Recognition of a peptide deformylase surface by a nanobody

A site that mixes exposed hydrophobic side chains with hydroxyls, amides and charges poses two problems at once. A binder must cover the nonpolar groups closely, and it must supply partners for the polar groups that it takes away from water. Here the site lay on peptide deformylase from Pseudomonadota, the enzyme that removes the formyl group from newly made proteins, and the binder was a 114-residue nanobody (VHH). All structures and binding effects described here were computed, and none was measured.

Target sequence: MIKPIRKMGDPCLLKVSDLVTTEEFGSQGLFDLLTDMEDTMRHLGGVGIAAPQIGVNKQVVIIEYYQKDITRYQDVGDCPRKVIINPVIKAVTEEEEPFFEGCLSVPGLRGEVSRPKSIEYEYFDENGNLHKGADNGFLARVMQHECDHLQGILYPMRMKDMSTLAFINLD

Starting nanobody: QVQLVESGGGLVQVGGSLRLSCVVSGSTSDPGMMGWYRQAPGKRREMVADITTFGSTLYAGSVKGRFTISRDNAKKTSYLQMNNVKPEDTGVYYCRLVRSNSYWGQGTQVTVSS

Predicted structure:
């Protein structure tokens, strides 16, 4: 079901999200949450979504994007549906890269955020299987953005120069 | 072939301490997310504590501040440190592992006596 997106100013976006418990893996409640997140993300045209953005303070993220469907970013490639539960992200270099970010919960705006370019990550999928990997491209950027939601952090809170925060369309 | 073996159960006096262990065997890799559950006579099995492979933890409200879950990934072992035990903590304690399937140990009895 498509859910109302929670927008910046809603207190639920500032909470630290709870772990998905061992009891919740494989449950109908988890599958329903994933369906609601997918439907909402696809309806709004997002590349990722975190559970807090639909009012559920659980450590669940979905990322899915295909270059053919994206005009606002060049050369980001494809990320088939990726379910990310109870993640841990670690920066593996001090090198940071600036990038203009947008968010479903901060509609109509974009702002420049500097983040570590390279990360290592670990997470569980919806079946409880552990996944480990590394990335230094657009997926690394999206994962850091979405995992910030699980810590109650929105991208404007990461911005170093607030003068870069602007409406996408000035006309 | 994944097997979970709990140990460390027994009799403990109110206000006392007990440490439970769960060893995972038959696994060739990191065991995944682990938990401890308990079942009192006539009640449903309930979650007590969960721990991720990274060490992040979650506790049932009834045990928070008194129980501590930990793990040693090299030994494929999860521990439940039970402090300041109460009569309500009496029950069979089960170790759980989630990794595609849910695996359970046989359980270990904890009895809190006054």

Residues are numbered sequentially along each chain, not by an antibody scheme. In the starting model, the nanobody's binding loops (CDR1, CDR2 and CDR3) and part of its framework met two adjoining regions of the target. One ran from loop residues L19 and T21 through helical T22 and E23 to F25. The other comprised strand residues V88, E122, F124, N129 and L130, with N127 in a connecting loop. In each round, a script made one or more substitutions in the current lead, the best nanobody up to that point.

Round 1. V98I lengthened a CDR3 side chain that rested against the target's T22 and F25. Predicted affinity fell sharply, and the starting design remained the lead. The variant could not be placed on the target with confidence, so its contacts were unknown. Isoleucine adds only a methylene group to valine, and nothing in the original contacts explained so large an effect.

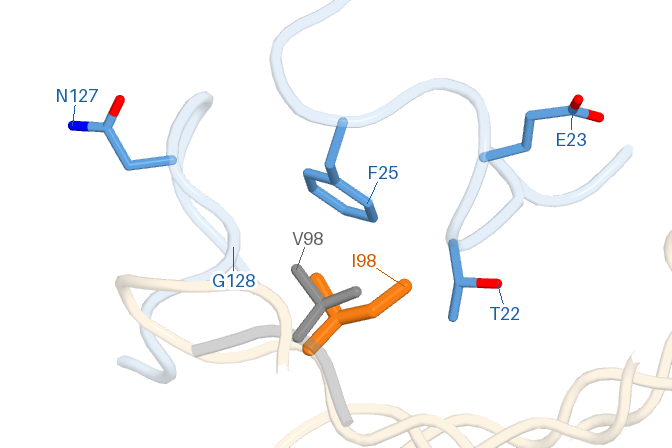
V98I overlaid on the earlier design's pose near target T22, E23 and F25, with the old side chain gray, the new one orange and target residues blue. Only one of the repeated predictions is pictured each time, with dashes for its possible hydrogen bonds; the text follows the consensus of the predictions, so the two can differ.

Round 2. F54R replaced a CDR2 aromatic ring that lay across the target's V88, E122, F124 and L130. The variant was predicted to bind far more weakly and was set aside. No reliable binding arrangement emerged. Although arginine could in principle pair with E122, the rest of this patch is hydrophobic, and a flexible, charged side chain was probably a poor substitute for a flat nonpolar ring.

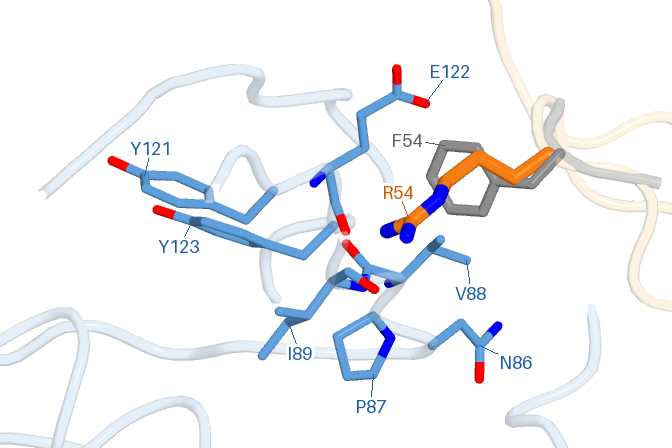
F54R overlaid on the earlier design's pose, with target N86, V88 and E122.

Round 3. S100G removed the side chain of a CDR3 serine. The serine's backbone had formed hydrogen bonds with the target's N127 backbone and with N129, and its side chain had also bonded to N129. Predicted affinity increased, and the variant became the current lead. Glycine kept the backbone bonds while giving up the side-chain bond, and elsewhere the nanobody's L58 lost contact with target T21. The hydroxyl was evidently dispensable, and glycine's small size and conformational freedom may have let the backbone settle more comfortably against the target.

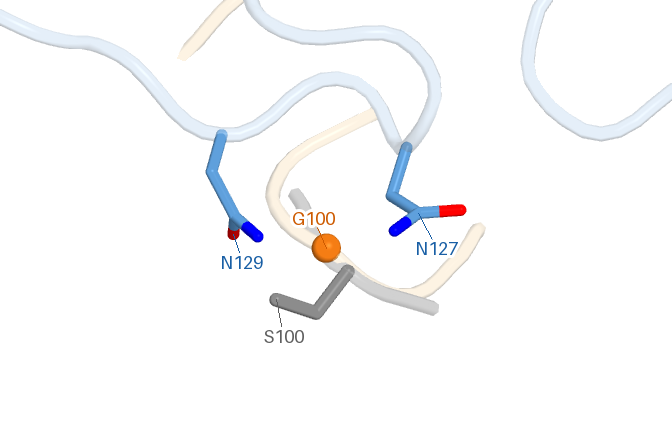
S100G beside target N127 and N129.

Round 4. G100L put a branched hydrocarbon on the same position, where glycine was bonding through its backbone to target N127 and N129. The variant scored far below the current lead, which kept its glycine. The prediction gave no dependable pose. A bulky side chain plausibly obstructed the close approach that backbone hydrogen bonds require, and it offered nothing to the polar asparagines.

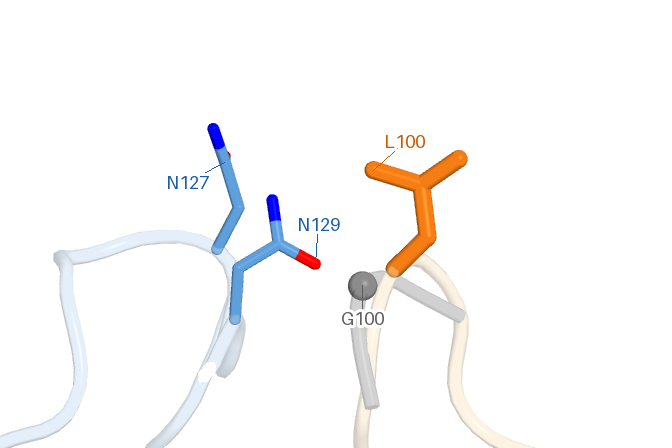
G100L beside target N127 and N129.

Round 5. G32M, T52A and V98S changed all three binding loops together. In CDR1, G32 had only grazed target F124; in CDR2, T52 had leaned on target L19; and in CDR3, V98 had covered target T22 and F25. Predicted affinity decreased greatly, and none of the substitutions was kept. The variant's position on the target was uncertain. Lost nonpolar contact at 52 and 98 or crowding at 32 could have been responsible, but the effects could not be separated.

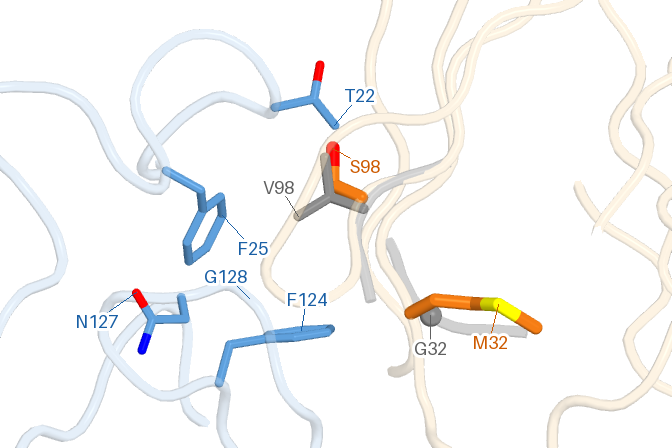
V98S and G32M overlaid on the earlier design's pose, with target T22, F25 and F124.

Round 6. D50G, T53I and G100A were made together. D50 in CDR2 had fitted against target T21 and T22, forming hydrogen bonds to both the backbone and the side chain of T22. T53 had brushed target F124, and G100 had held the backbone bonds to target N127 and N129. This combination was predicted to bind much more weakly, leaving the lead unchanged. No trustworthy complex was obtained. Removing the carboxylate that engaged T22 was a plausible cause, though either added side chain might also have contributed.

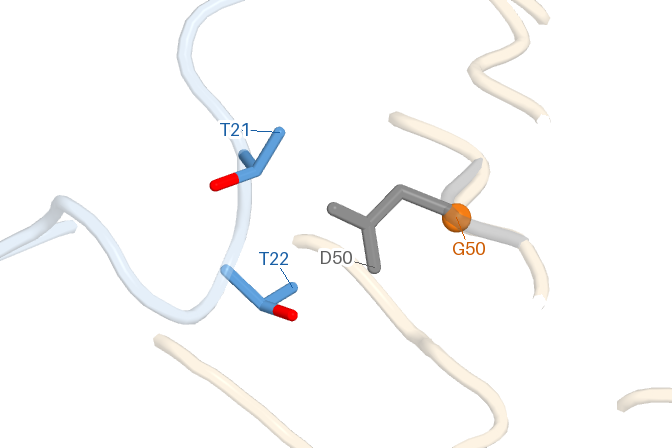
D50G overlaid on the earlier design's pose, with target T21 and T22.

Round 7. V98I was tried again, now in a nanobody carrying G100, with the valine still lying against target T22 and F25. Predicted affinity was essentially unchanged, and the lead retained valine. Isoleucine touched the same target residues, so it could be accommodated but brought no evident benefit. The contrast with round 1 suggested that tolerance at 98 depended on the nearby residue at 100, or that the earlier prediction had overstated the penalty.

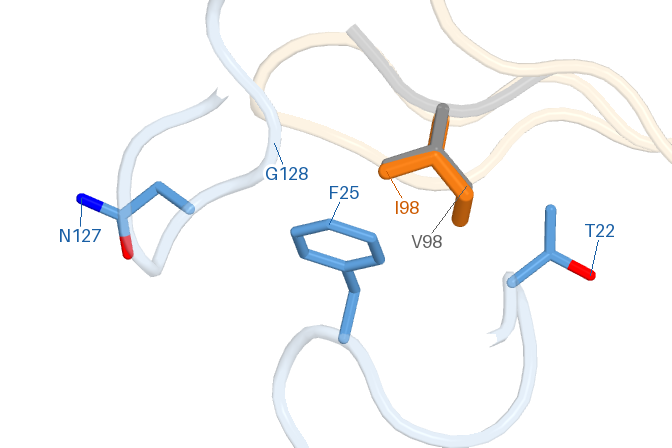
V98I with target T22, F25, N127 and G128.

Round 8. L58A shortened a CDR2 leucine, which by this stage was in contact with target L19. Predicted affinity rose substantially, and the variant took over as the current lead. Alanine still reached L19, so the identity of the partner did not account for the gain. One possibility was that leucine had been larger than the space required, and that a methyl group kept the nonpolar contact with less crowding.

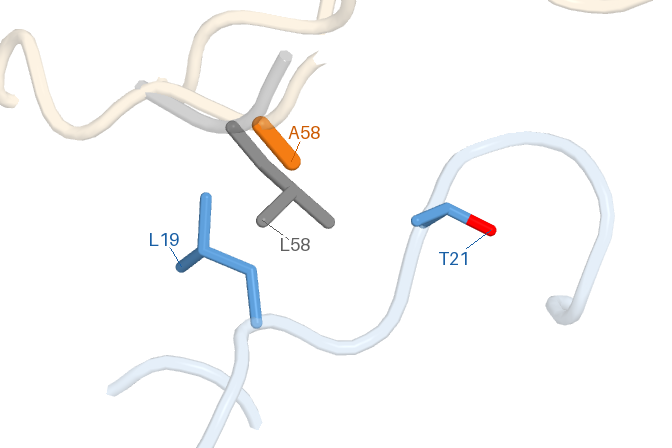
L58A next to target L19 and T21.

Round 9. D30N, F54H and A58V were combined. In the current lead, D30 of CDR1 formed a salt bridge with target K132, F54 lay against target V88 and E122, and A58 met target L19. The variant scored far below the lead and was dropped. Its binding mode could not be established. The substitutions neutralized a charge, made the ring smaller and more polar, and restored bulk at 58, and any of these might have been costly.

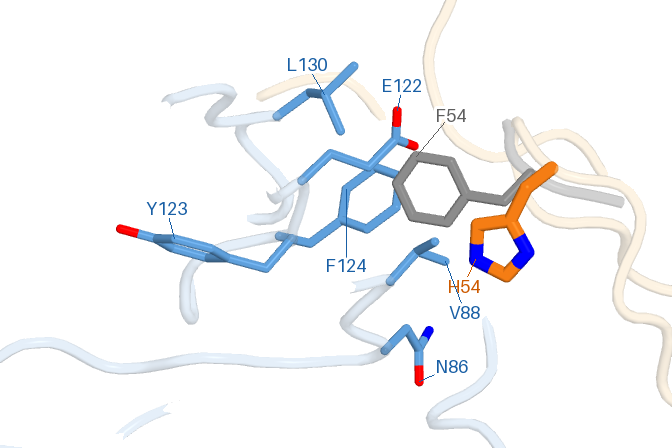
F54H among target V88, E122, F124 and L130.

Round 10. T53I exchanged a CDR2 threonine, only lightly in touch with target F124 and L130, for a larger and wholly nonpolar side chain. Predicted affinity decreased, so threonine stayed. Isoleucine made a firmer contact with L130, which left the loss unexplained by the contacts alone. The threonine hydroxyl may have suited a partly solvated position, or the extra bulk may have disturbed the loop beside the nanobody's F54.

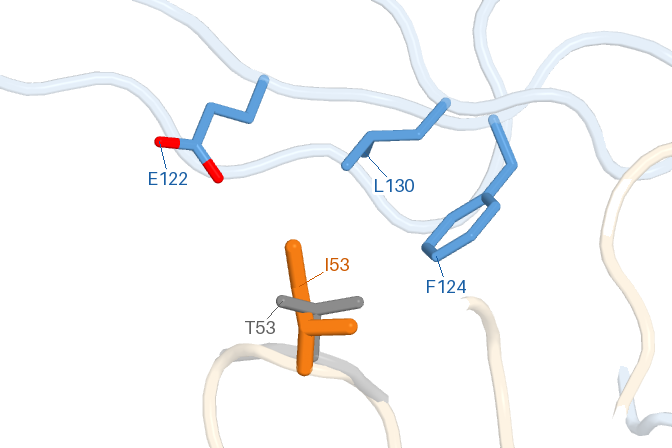
T53I near target E122, F124 and L130.

Round 11. R96I replaced a CDR3 arginine that lay against target T22 and donated a hydrogen bond to its backbone. The variant was predicted to bind more weakly and was not carried forward. Isoleucine preserved contact with T22, and the nanobody's framework residue Y37 gained a packing contact with target E23, but the hydrogen bond disappeared. Nonpolar contact apparently could not make up for the missing donor. Losing a positive charge near the acidic E23 may also have mattered.

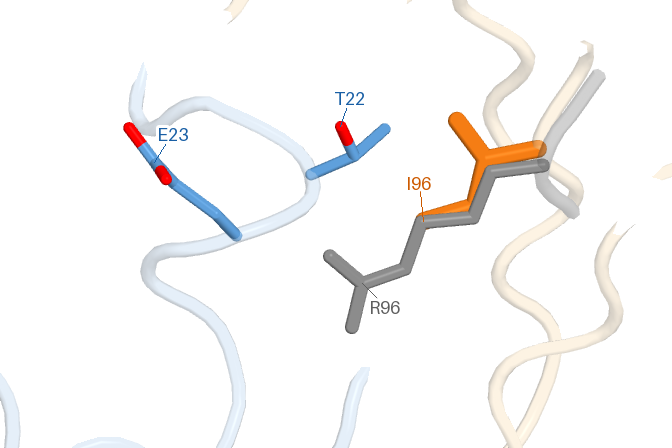
R96I beside target T22 and E23.

Round 12. P31L altered a CDR1 proline that had no consistent contact with the target. The variant scored about level with the current lead, which was retained. Leucine reached just far enough to skim target L130. The position seemed to lie at the rim of the interface, where such a glancing contact buried too little surface to matter.

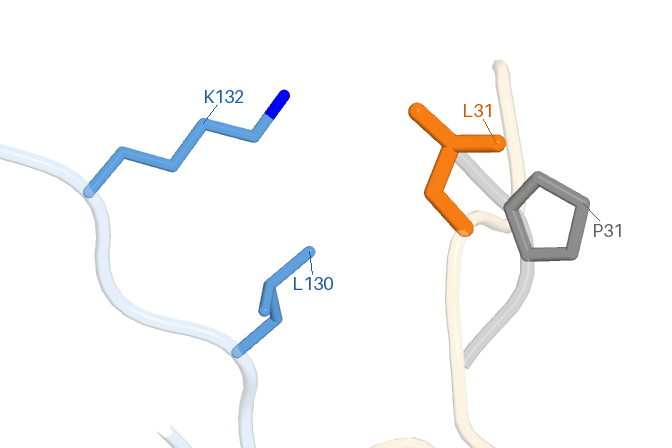
P31L near target L130 and K132.

Round 13. D50N, T53V and F54V all fell within CDR2. D50 had been hydrogen-bonded to target T22 and in contact with T21, T53 had lightly touched target F124 and L130, and F54 had covered target V88 and E122. Predicted affinity fell steeply, and the lead stood. The modelled placement was too uncertain to interpret. Asparagine turns one of aspartate's accepting oxygens into a donor group, and valine covers much less surface than phenylalanine. Both were credible liabilities, but neither was tested alone.

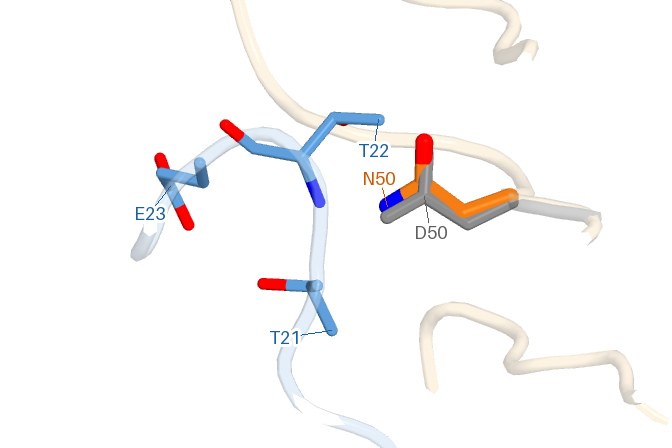
D50N overlaid on the earlier design's pose, with target T21, T22 and E23.

Round 14. P31L returned, accompanied by S56Q and R99S. P31 had lacked a steady partner, S56 in CDR2 had rested on target L19, and R99 in CDR3 had made marginal contact with target G128 and N129. The variant was predicted to bind more tightly, and all three substitutions passed into the new lead. L31 again skimmed target L130, Q56 lay on L19, and S99 stayed just in touch with G128 and N129. Because P31L alone had been neutral, the gain probably involved one or both of the other changes. Glutamine may have covered L19 more fully, or serine may have relieved crowding, but the largely unchanged contacts did not settle the matter.

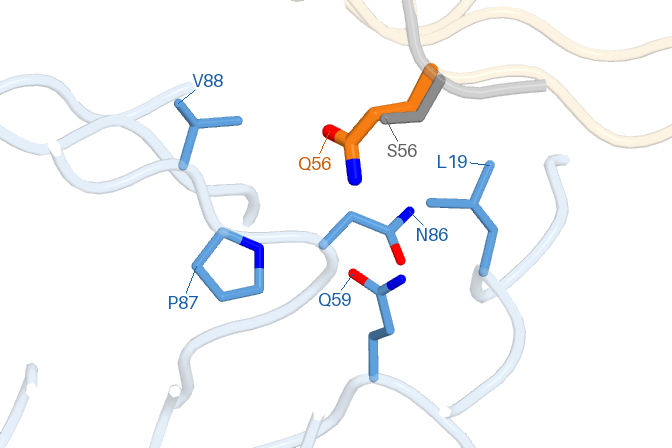
S56Q with target L19, Q59, N86 and V88.

Round 15. F54E, A58V and V98A were introduced together. F54 had spanned target V88, E122, F124 and L130, A58 now only grazed target L19 and T21, and V98 had sat against target T22 and F25. Predicted affinity decreased drastically, and the variant was discarded. No convincing pose was found. Glutamate would have brought a negative charge onto a hydrophobic patch beside the like-charged E122, although the changes in size at 58 and 98 could have shared the blame.

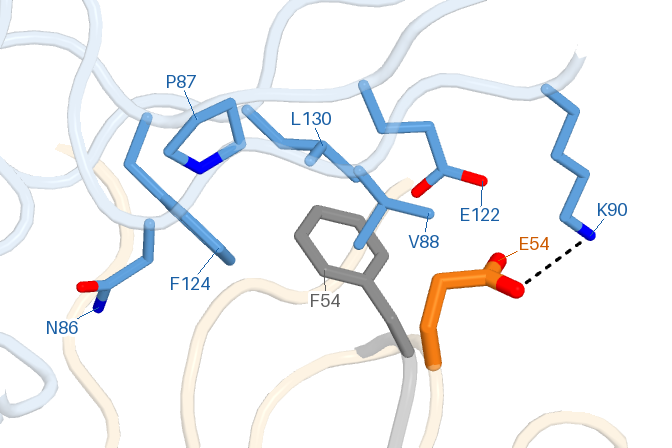
F54E among target V88, E122, F124 and L130.

Round 16. G35S added a small polar side chain at the end of CDR1, where glycine had been in faint contact with target T22. The variant scored below the current lead, and glycine was kept. Serine touched T22 just as lightly, but its surroundings shifted. The nanobody's Y37 and M47 gained packing against target E23, while its M33 lost target T21, its F54 lost target L130, and its R96 no longer packed against T22. Even this small addition seemed to have nudged the two surfaces out of register.

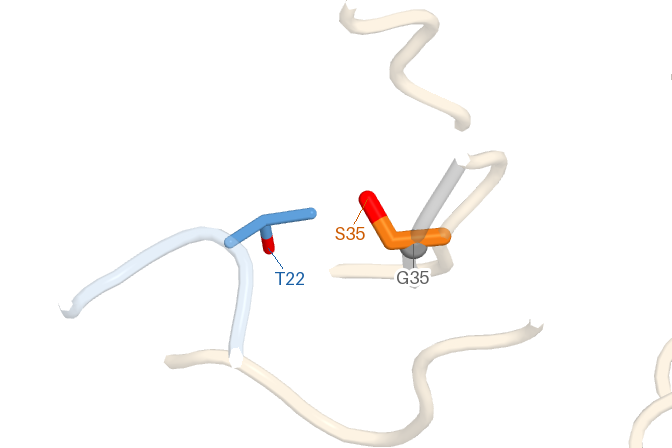
G35S beside target T22.

Round 17. T52P placed proline in CDR2, replacing a threonine that contacted target L19 and F124. The variant was predicted to bind far more weakly and did not displace the lead. Proline kept both partners, and the nanobody's M33 gained contact with L19, but its F54 came away from target V88, F124 and L130. Proline's restricted backbone had probably reshaped the loop and drawn the aromatic ring off its patch, consistent with the cost of replacing that ring in round 2.

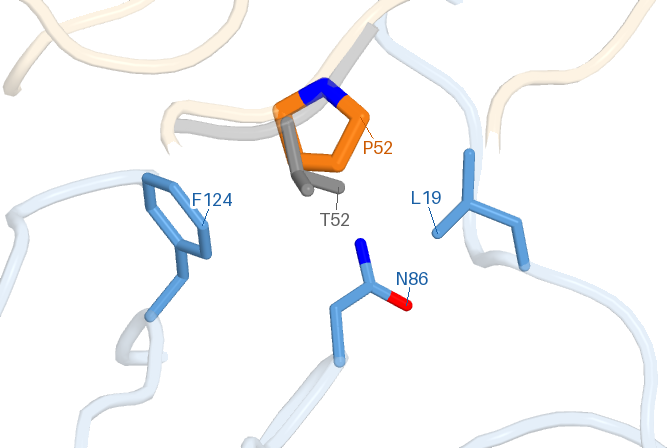
T52P with target L19, N86 and F124.

The best design overall was the lead from round 14, carrying P31L, S56Q, L58A, R99S and S100G. It scored far above the starting nanobody, and its interface was predicted with confidence.

Final nanobody: QVQLVESGGGLVQVGGSLRLSCVVSGSTSDLGMMGWYRQAPGKRREMVADITTFGQTAYAGSVKGRFTISRDNAKKTSYLQMNNVKPEDTGVYYCRLVSGNSYWGQGTQVTVSS

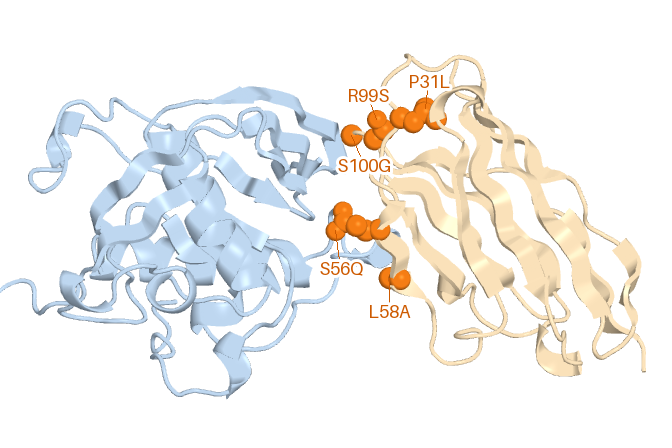
The final complex, with the target pale blue, the nanobody pale orange and the side chains that differ from the start shown as orange spheres.

The predictions favored a binder that met the target's T22 and E23 with polar groups and covered the neighboring hydrophobic surface. Nanobody D50, R96 and Y37 supplied hydrogen bonds to T22, with Y37 also bonding to the E23 backbone. Nonpolar M33 and V98 covered target T22 and F25, with M33 extending to T21 and F124, while the ring of F54 spanned target V88, E122, F124 and L130. Of these residues, F54 and R96 were supported by single substitutions, D50 only by combined ones, and M33 and Y37 by their contacts alone.

Around that core, the predictions favored small residues: glycine at nanobody position 100 for backbone bonding to target N127 and N129, alanine at 58 beside target L19, and glycine at 35 near target T22. Threonine was preferred to the alternatives tried at 52 and 53, whereas position 31 tolerated change. The features to avoid, by these calculations, were a charged replacement for the ring at 54, proline at 52, loss of the donor at 96, and added bulk at 35, 53, 58 or 100.